Substitutions in a nanobody directed at a Legionellales DUF2147 protein

The target is a DUF2147 domain-containing protein from Legionellales, and the sequence shown may be a single domain of it. The binder is a nanobody (VHH).

Target sequence: MSQIIKLCWGVTIWCLAIGFASAASPLGNWTTIDDVTGKKRAVVRISQARDNTLNATIVRVYAQPGDINKCHKCSGRFKNKPIIGLPFGWGFKQTAANKWTGGRILDPKTGKIYHAQMTLKDNKLYVRGYIGISLIGRTQTWVR

Starting nanobody: EVQLVESGGGLVQAGGSLRLSCVASGITIEDHYIAWYRQPPGNERDWVATIEYTSPIYADSVKGRFTVSRDNAKNTLYLQMNSLEPEDTATYYCWDFENDIWGQGTLVTVSS

Backbone model:
Amino acid sequence: MSQIIKLCWGVTIWCLAIGFASAASPLGNWTTIDDVTGKKRAVVRISQARDNTLNATIVRVYAQPGDINKCHKCSGRFKNKPIIGLPFGWGFKQTAANKWTGGRILDPKTGKIYHAQMTLKDNKLYVRGYIGISLIGRTQTWVR
Amino acid sequence: EVQLVESGGGLVQAGGSLRLSCVASGITIEDHYIAWYRQPPGNERDWVATIEYTSPIYADSVKGRFTVSRDNAKNTLYLQMNSLEPEDTATYYCWDFENDIWGQGTLVTVSS
Repeated sequence: MSQIIKLCWGVTIWCLAIGFASAASPLGNWTTIDDVTGKKRAVVRISQARDNTLNATIVRVYAQPGDINKCHKCSGRFKNKPIIGLPFGWGFKQTAANKWTGGRILDPKTGKIYHAQMTLKDNKLYVRGYIGISLIGRTQTWVR
Repeated sequence: EVQLVESGGGLVQAGGSLRLSCVASGITIEDHYIAWYRQPPGNERDWVATIEYTSPIYADSVKGRFTVSRDNAKNTLYLQMNSLEPEDTATYYCWDFENDIWGQGTLVTVSS
């Protein structure tokens, strides 16, 4: 009693979805929130320059009484430029999977330029600005 | 040394289309942050659109009607303007952020 079992090799093609674990990207539009009022303040576009640094551009402002529409206190190439369309952040270099450092951010209201960094966590962008090497700074949370 | 020269402006009826050009010299346009602005008669200069390495950005007033593109071989930035409205009447400028240089502008007039 010997049964010859014909093994039909059914090739189960496991489609190896080579899932690239896509790191969350900071690119795109982000809404800034006023720390005091909790209201939307502006929409900012984060984009990548040719040198792979990140830039930030104001694309919308949620107007409030007393708002300025031009960078009156700014200097150089920013002087008297419209706030909407302003490339107010630049030079953010990726230094970790979720962190970009070495950047600059212009405050259009005061004309001051800060050192800055960005940390992406839980689909929020934490943007910290500071002066020189001082550890005294402010962190804003941008949402999308 | 760095120059931006806009062209392609003119008179067009509402609902029409127009393509503007900005020819650059003294820079490689692909390497620069270049933007379109416009100045309506008697008004201040407003941002229209920006082209950068990864994707263009548009002001809300023109989104869906205007398209910015570039031809690196011709060192030229384009602004395709569709569904034109009388409110689009302005002198259109291109601006190079890195050098803070403007073109001379090209006038677009949209009649009703």

The site spans target strand residues, including Arg45, Ser47, Ala49, Asn55, Thr57 and Val59, and loop residues, including Arg50, Arg77, Phe78, Lys81 and Pro87. The nanobody meets it with all three CDRs and part of its framework. Numbering is sequential along each chain and follows no antibody scheme. All structures and outcomes here come from comparing computational predictions, and none is measured. Every substitution is in the nanobody, and each mutant is built on and compared with the running best, initially the starting design.

F97T alters a CDR3 phenylalanine that rests against the target's Arg77, Phe78 and Pro87. In silico, the mutant performs on a par with the starting design and is not kept. Thr97 retains Pro87 and makes a backbone hydrogen bond to Arg77, while the binder's Tyr33 shifts from target Thr57 and Pro87 to Asn55. The new contacts may offset those lost with the ring.

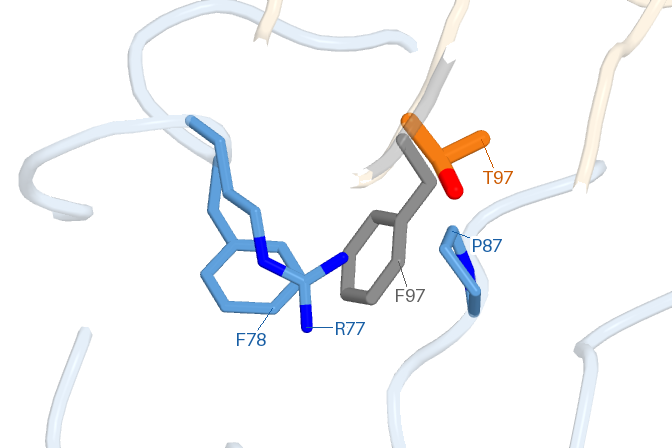
F97T beside target Arg77, Phe78 and Pro87, with the old side chain in gray, the new one in orange and target residues in blue. These views use one predicted model apiece and draw its polar contacts as dashes; the discussion ignores those that don't recur across predictions.

Y53N/D100T replaces CDR2 Tyr53, which lies against target Ala49 and Arg50, and CDR3 Asp100, which touches target Arg77 and forms a salt bridge with Lys81. This mutant underperforms by a wide margin in silico. It cannot be placed reliably on the target, so there are no new contacts to read. Losing the ring, the charge or both could be responsible.

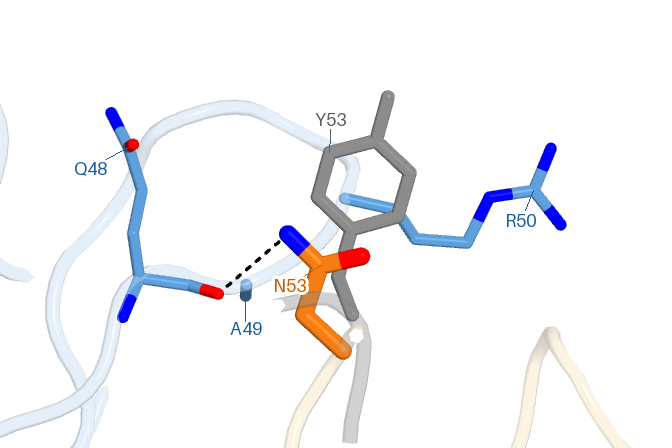
The Y53N substitution with target Gln48, Ala49 and Arg50.

E98D shortens a CDR3 glutamate that only grazes the target's Arg77. The mutant outperforms the starting design in silico and becomes the running best. Asp98 forms a backbone hydrogen bond with Arg77, while the binder's Ile57 loses contact with target Val59. Since the charge is unchanged, the shorter side chain probably helps by letting the loop settle against the arginine.

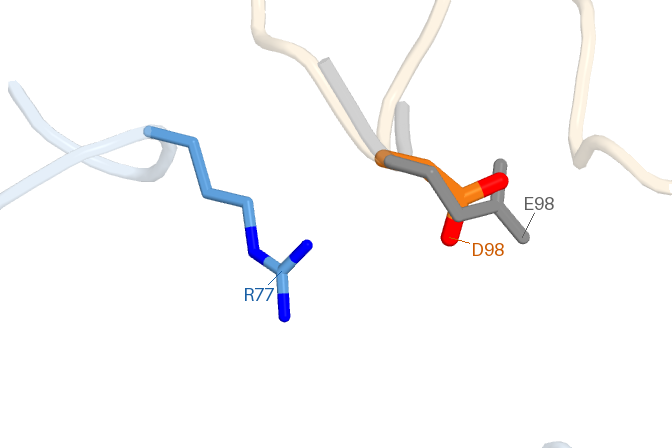
E98D next to target Arg77.

Y53F/I57L changes two CDR2 residues: Tyr53, against target Ala49 and Arg50, and Ile57, which now leans on target Arg45. In silico, the pair severely underperforms the running best. Phe53 adds Gln48 to the tyrosine's contacts, Leu57 reaches Thr57 and Val59 as well as Arg45, and the binder's Tyr33 moves its hydrogen bond from target Thr57 to the Gly85 backbone. These contacts offer no clear explanation, and this mutant alone cannot separate the two substitutions.

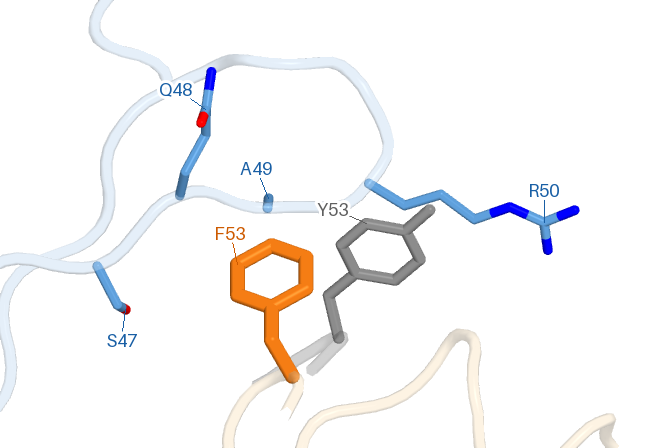
Y53F with target Ser47, Gln48, Ala49 and Arg50.

Y53H puts an imidazole in place of the phenol ring that meets target Ala49 and Arg50. Performance in silico is essentially unchanged, and tyrosine stays. His53 touches the same two residues, suggesting that a smaller, polar ring can cover this surface without the tyrosine hydroxyl.

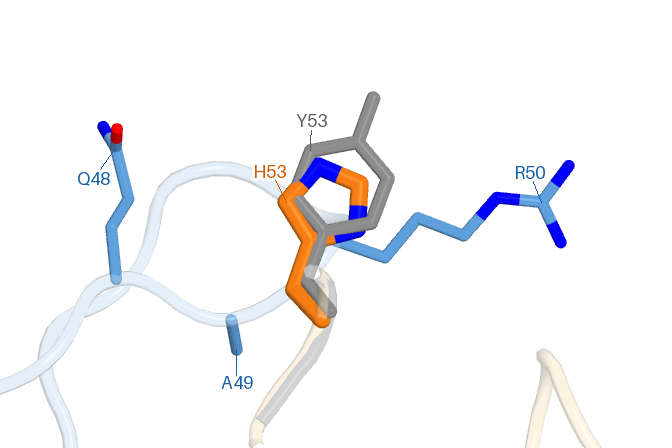
Y53H near target Gln48, Ala49 and Arg50.

I57L, on its own, exchanges the isoleucine at target Arg45 for its isomer. The mutant underperforms sharply in silico, so this substitution is enough to account for the loss seen with Y53F/I57L. Leu57 again touches target Arg45, Thr57 and Val59. Elsewhere, binder Tyr53 reaches Gln48 and binder Phe97 gains a backbone hydrogen bond to Arg77. The added contacts do not explain the drop, although leucine, which branches farther from the backbone, may fit awkwardly against these strands.

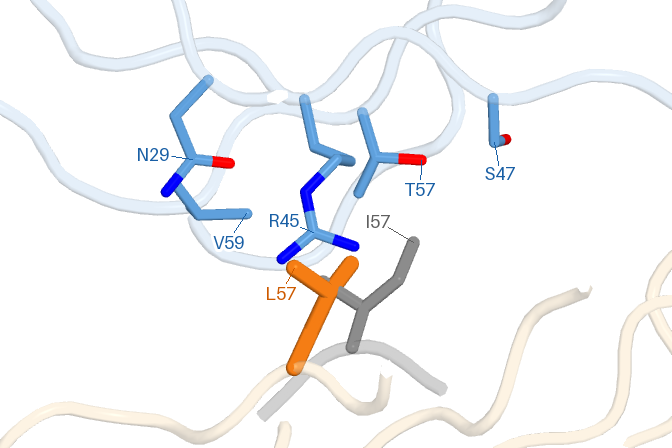
I57L with target Asn29, Arg45, Ser47, Thr57 and Val59.

E52I replaces a CDR2 glutamate that, in the running best, touches and hydrogen-bonds to target Asn55. In silico, the mutant outperforms its parent, and it is carried forward with E98D. Ile52 gives up the hydrogen bond and sits against target Ser47 and Ala49. This small, uncharged patch probably suits a hydrophobic side chain better than a carboxylate, which is costly to withdraw from water without a positive partner.

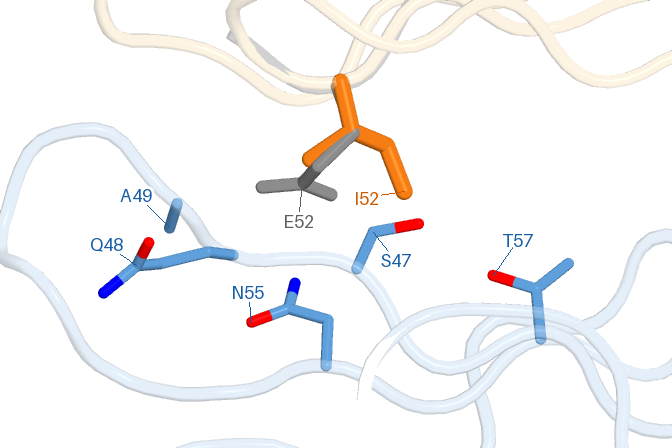
E52I with target Ser47, Gln48, Ala49, Asn55 and Thr57.

Y33H alters the CDR1 tyrosine that hydrogen-bonds to target Thr57 and contacts Pro87. The result in silico is level with the running best, which is retained. His33 merely brushes target Ala49 and Asn55, and the binder's Asp98 loses its backbone hydrogen bond to Arg77. The contacts do not explain why so little changes, though the tyrosine may contribute less than its position suggests.

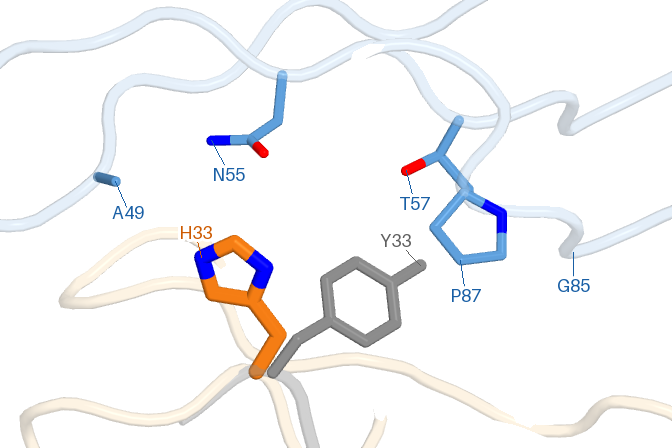
Y33H with target Ala49, Asn55, Thr57, Gly85 and Pro87.

F97W enlarges the CDR3 ring that contacts target Arg77, Phe78 and Pro87, at a residue that now also makes a backbone hydrogen bond to Arg77. The mutant neither outperforms nor underperforms in silico and is set aside. Trp97 keeps all these interactions and extends to target Trp90. Taken with F97T, this suggests that side-chain size is not limiting here.

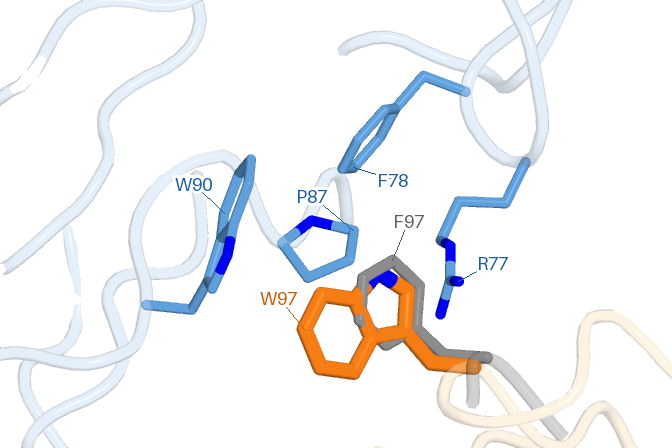
F97W with target Arg77, Phe78, Pro87 and Trp90.

W95Y changes the CDR3 tryptophan lying against target Lys81 and Pro87. In silico the two designs are comparable, so tryptophan remains. Tyr95 loses Pro87 but stays against Lys81, hydrogen-bonding to it and to the Arg77 backbone. The binder's Asp98 trades its backbone hydrogen bond with Arg77 for a salt bridge, and its Glu30 no longer rests closely on target Arg50. The polar gains plausibly balance the lost packing.

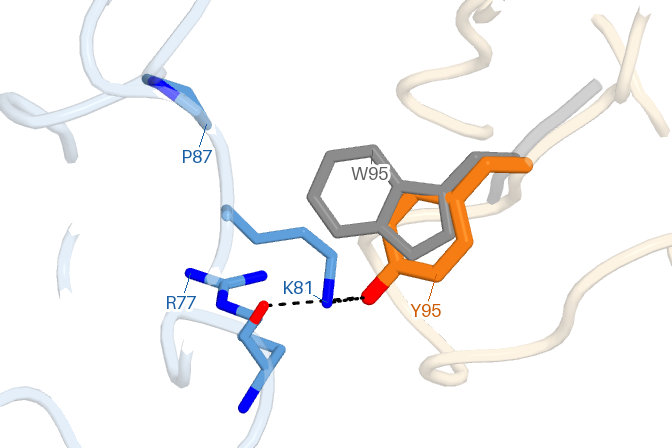
W95Y beside target Arg77, Lys81 and Pro87.

W95Q/F97D replaces both of these CDR3 aromatics, Trp95 at target Lys81 and Pro87, and Phe97 at target Arg77, Phe78 and Pro87. The double mutant underperforms heavily in silico, and no trustworthy bound arrangement emerges. Removing both rings probably leaves Pro87 and its neighbours without a nonpolar partner, though the effect cannot be assigned to either substitution.

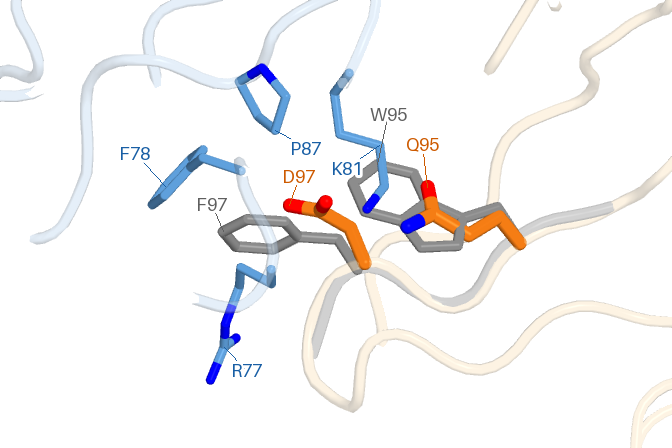
W95Q/F97D laid onto the earlier design's pose, with target Arg77, Phe78, Lys81 and Pro87.

F97E/D98E makes glutamates of Phe97, which covers target Arg77, Phe78 and Pro87, and Asp98, whose contact is a backbone hydrogen bond to Arg77. In silico, it greatly underperforms the running best, and its position on the target is unresolved. It reverses the earlier favorable E98D and puts a charge against a largely nonpolar patch. Either may contribute, but both mutants with an acid at position 97 fare badly, hinting that the nearby arginine does not make a carboxylate welcome there.

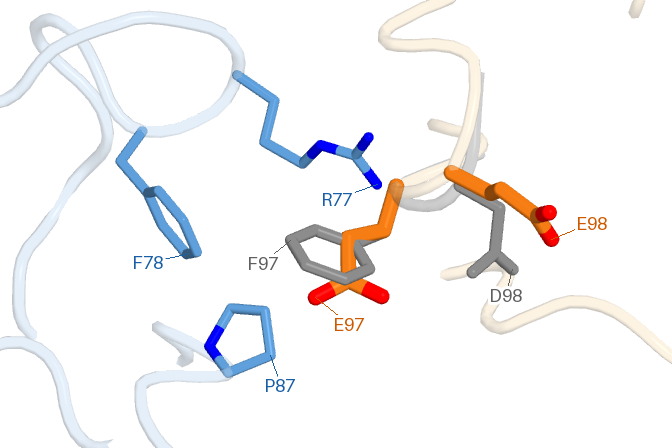
F97E/D98E laid onto the earlier design's pose, with target Arg77, Phe78 and Pro87.

D100N neutralizes the CDR3 aspartate that touches target Arg77 and pairs with Lys81. This mutant underperforms in silico and is dropped. Asn100 keeps the Arg77 contact but cannot form the salt bridge. The two side chains are similar in shape, so the negative charge beside these basic residues is the likely difference, and its removal may also have contributed in Y53N/D100T.

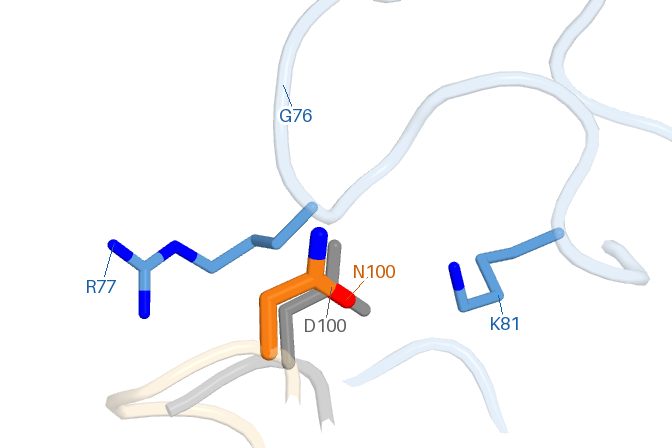
D100N near target Gly76, Arg77 and Lys81.

S55D/P56T changes two CDR2 residues that make only faint contact, Ser55 with target Ser47 and Pro56 with target Arg45. The mutant outperforms the running best in silico and takes its place. Asp55 forms a salt bridge with Arg45 and both touches and hydrogen-bonds to Ser47, whereas Thr56 makes no consistent target contact. The gain comes even though binder Asp100 loses its salt bridge to Lys81 and binder Lys63 sits near the similarly charged target Arg60. The new ion pair is a plausible cause, but removing the proline could also help the loop adjust, and neither substitution is tested alone.

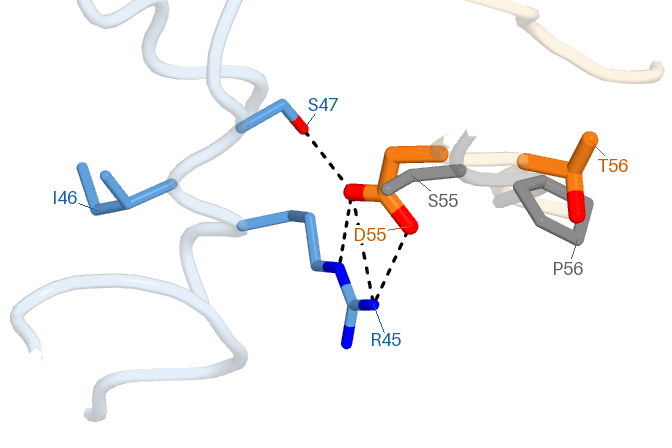
S55D/P56T with target Arg45, Ile46 and Ser47.

I57P replaces the CDR2 isoleucine, which in this background contacts target Arg45, Thr57 and Val59. In silico, the mutant roughly matches the running best and is not adopted. Pro57 touches only Arg45. Together with I57L, this suggests that avoiding an ill-fitting shape matters more here than reaching Thr57 and Val59.

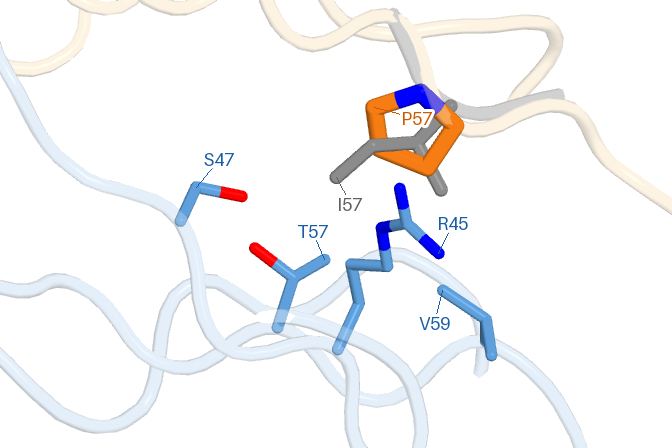
I57P with target Arg45, Ser47, Thr57 and Val59.

The best design overall carries E52I/S55D/P56T/E98D. It outperforms the starting nanobody in silico by a large margin, and its interface is predicted with confidence.

Final nanobody: EVQLVESGGGLVQAGGSLRLSCVASGITIEDHYIAWYRQPPGNERDWVATIIYTDTIYADSVKGRFTVSRDNAKNTLYLQMNSLEPEDTATYYCWDFDNDIWGQGTLVTVSS

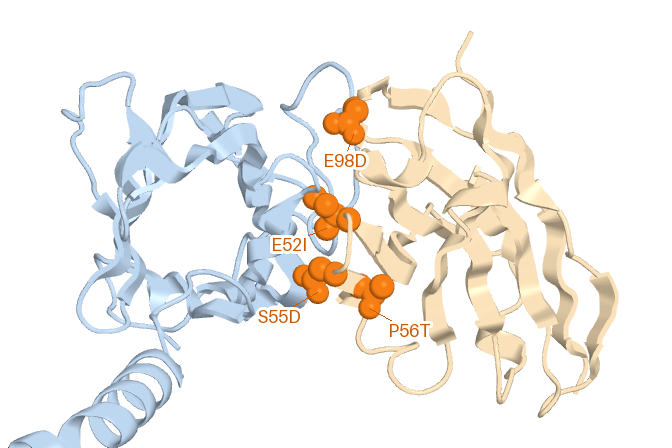
The whole final complex, with the target in pale blue, the binder in pale orange and side chains that differ from the start as orange spheres.

Against this target, the predictions favor acidic binder residues facing its basic side chains and nonpolar ones over its uncharged patches. In CDR2, they favor isoleucine at position 52, near target Ala49 and Asn55, and Asp55 toward target Arg45, introduced together with Thr56. Position 53 accepts tyrosine or histidine, and position 57 isoleucine or proline. In CDR3, they favor aspartate over glutamate at 98 and over asparagine at 100, both beside target Arg77. Position 95 accepts tryptophan or tyrosine against target Lys81, and position 97 accepts phenylalanine, tryptophan or threonine over Pro87.

The modelled interface also includes salt bridges from binder Glu30 and Asp31 to target Arg50, Glu44 to Lys70 and Asp60 to Arg60. Framework Tyr37, Trp47 and Trp102 cover target Pro82, the Val59, Ile84 and Gly85 patch, and Lys81, respectively. None of these binder positions is varied, so their importance is untested. The predictions disfavor leucine at 57, loss of the charge at 100, the Y53N/D100T pair, and the combinations that place an acid at 97 alongside glutamine at 95 or glutamate at 98.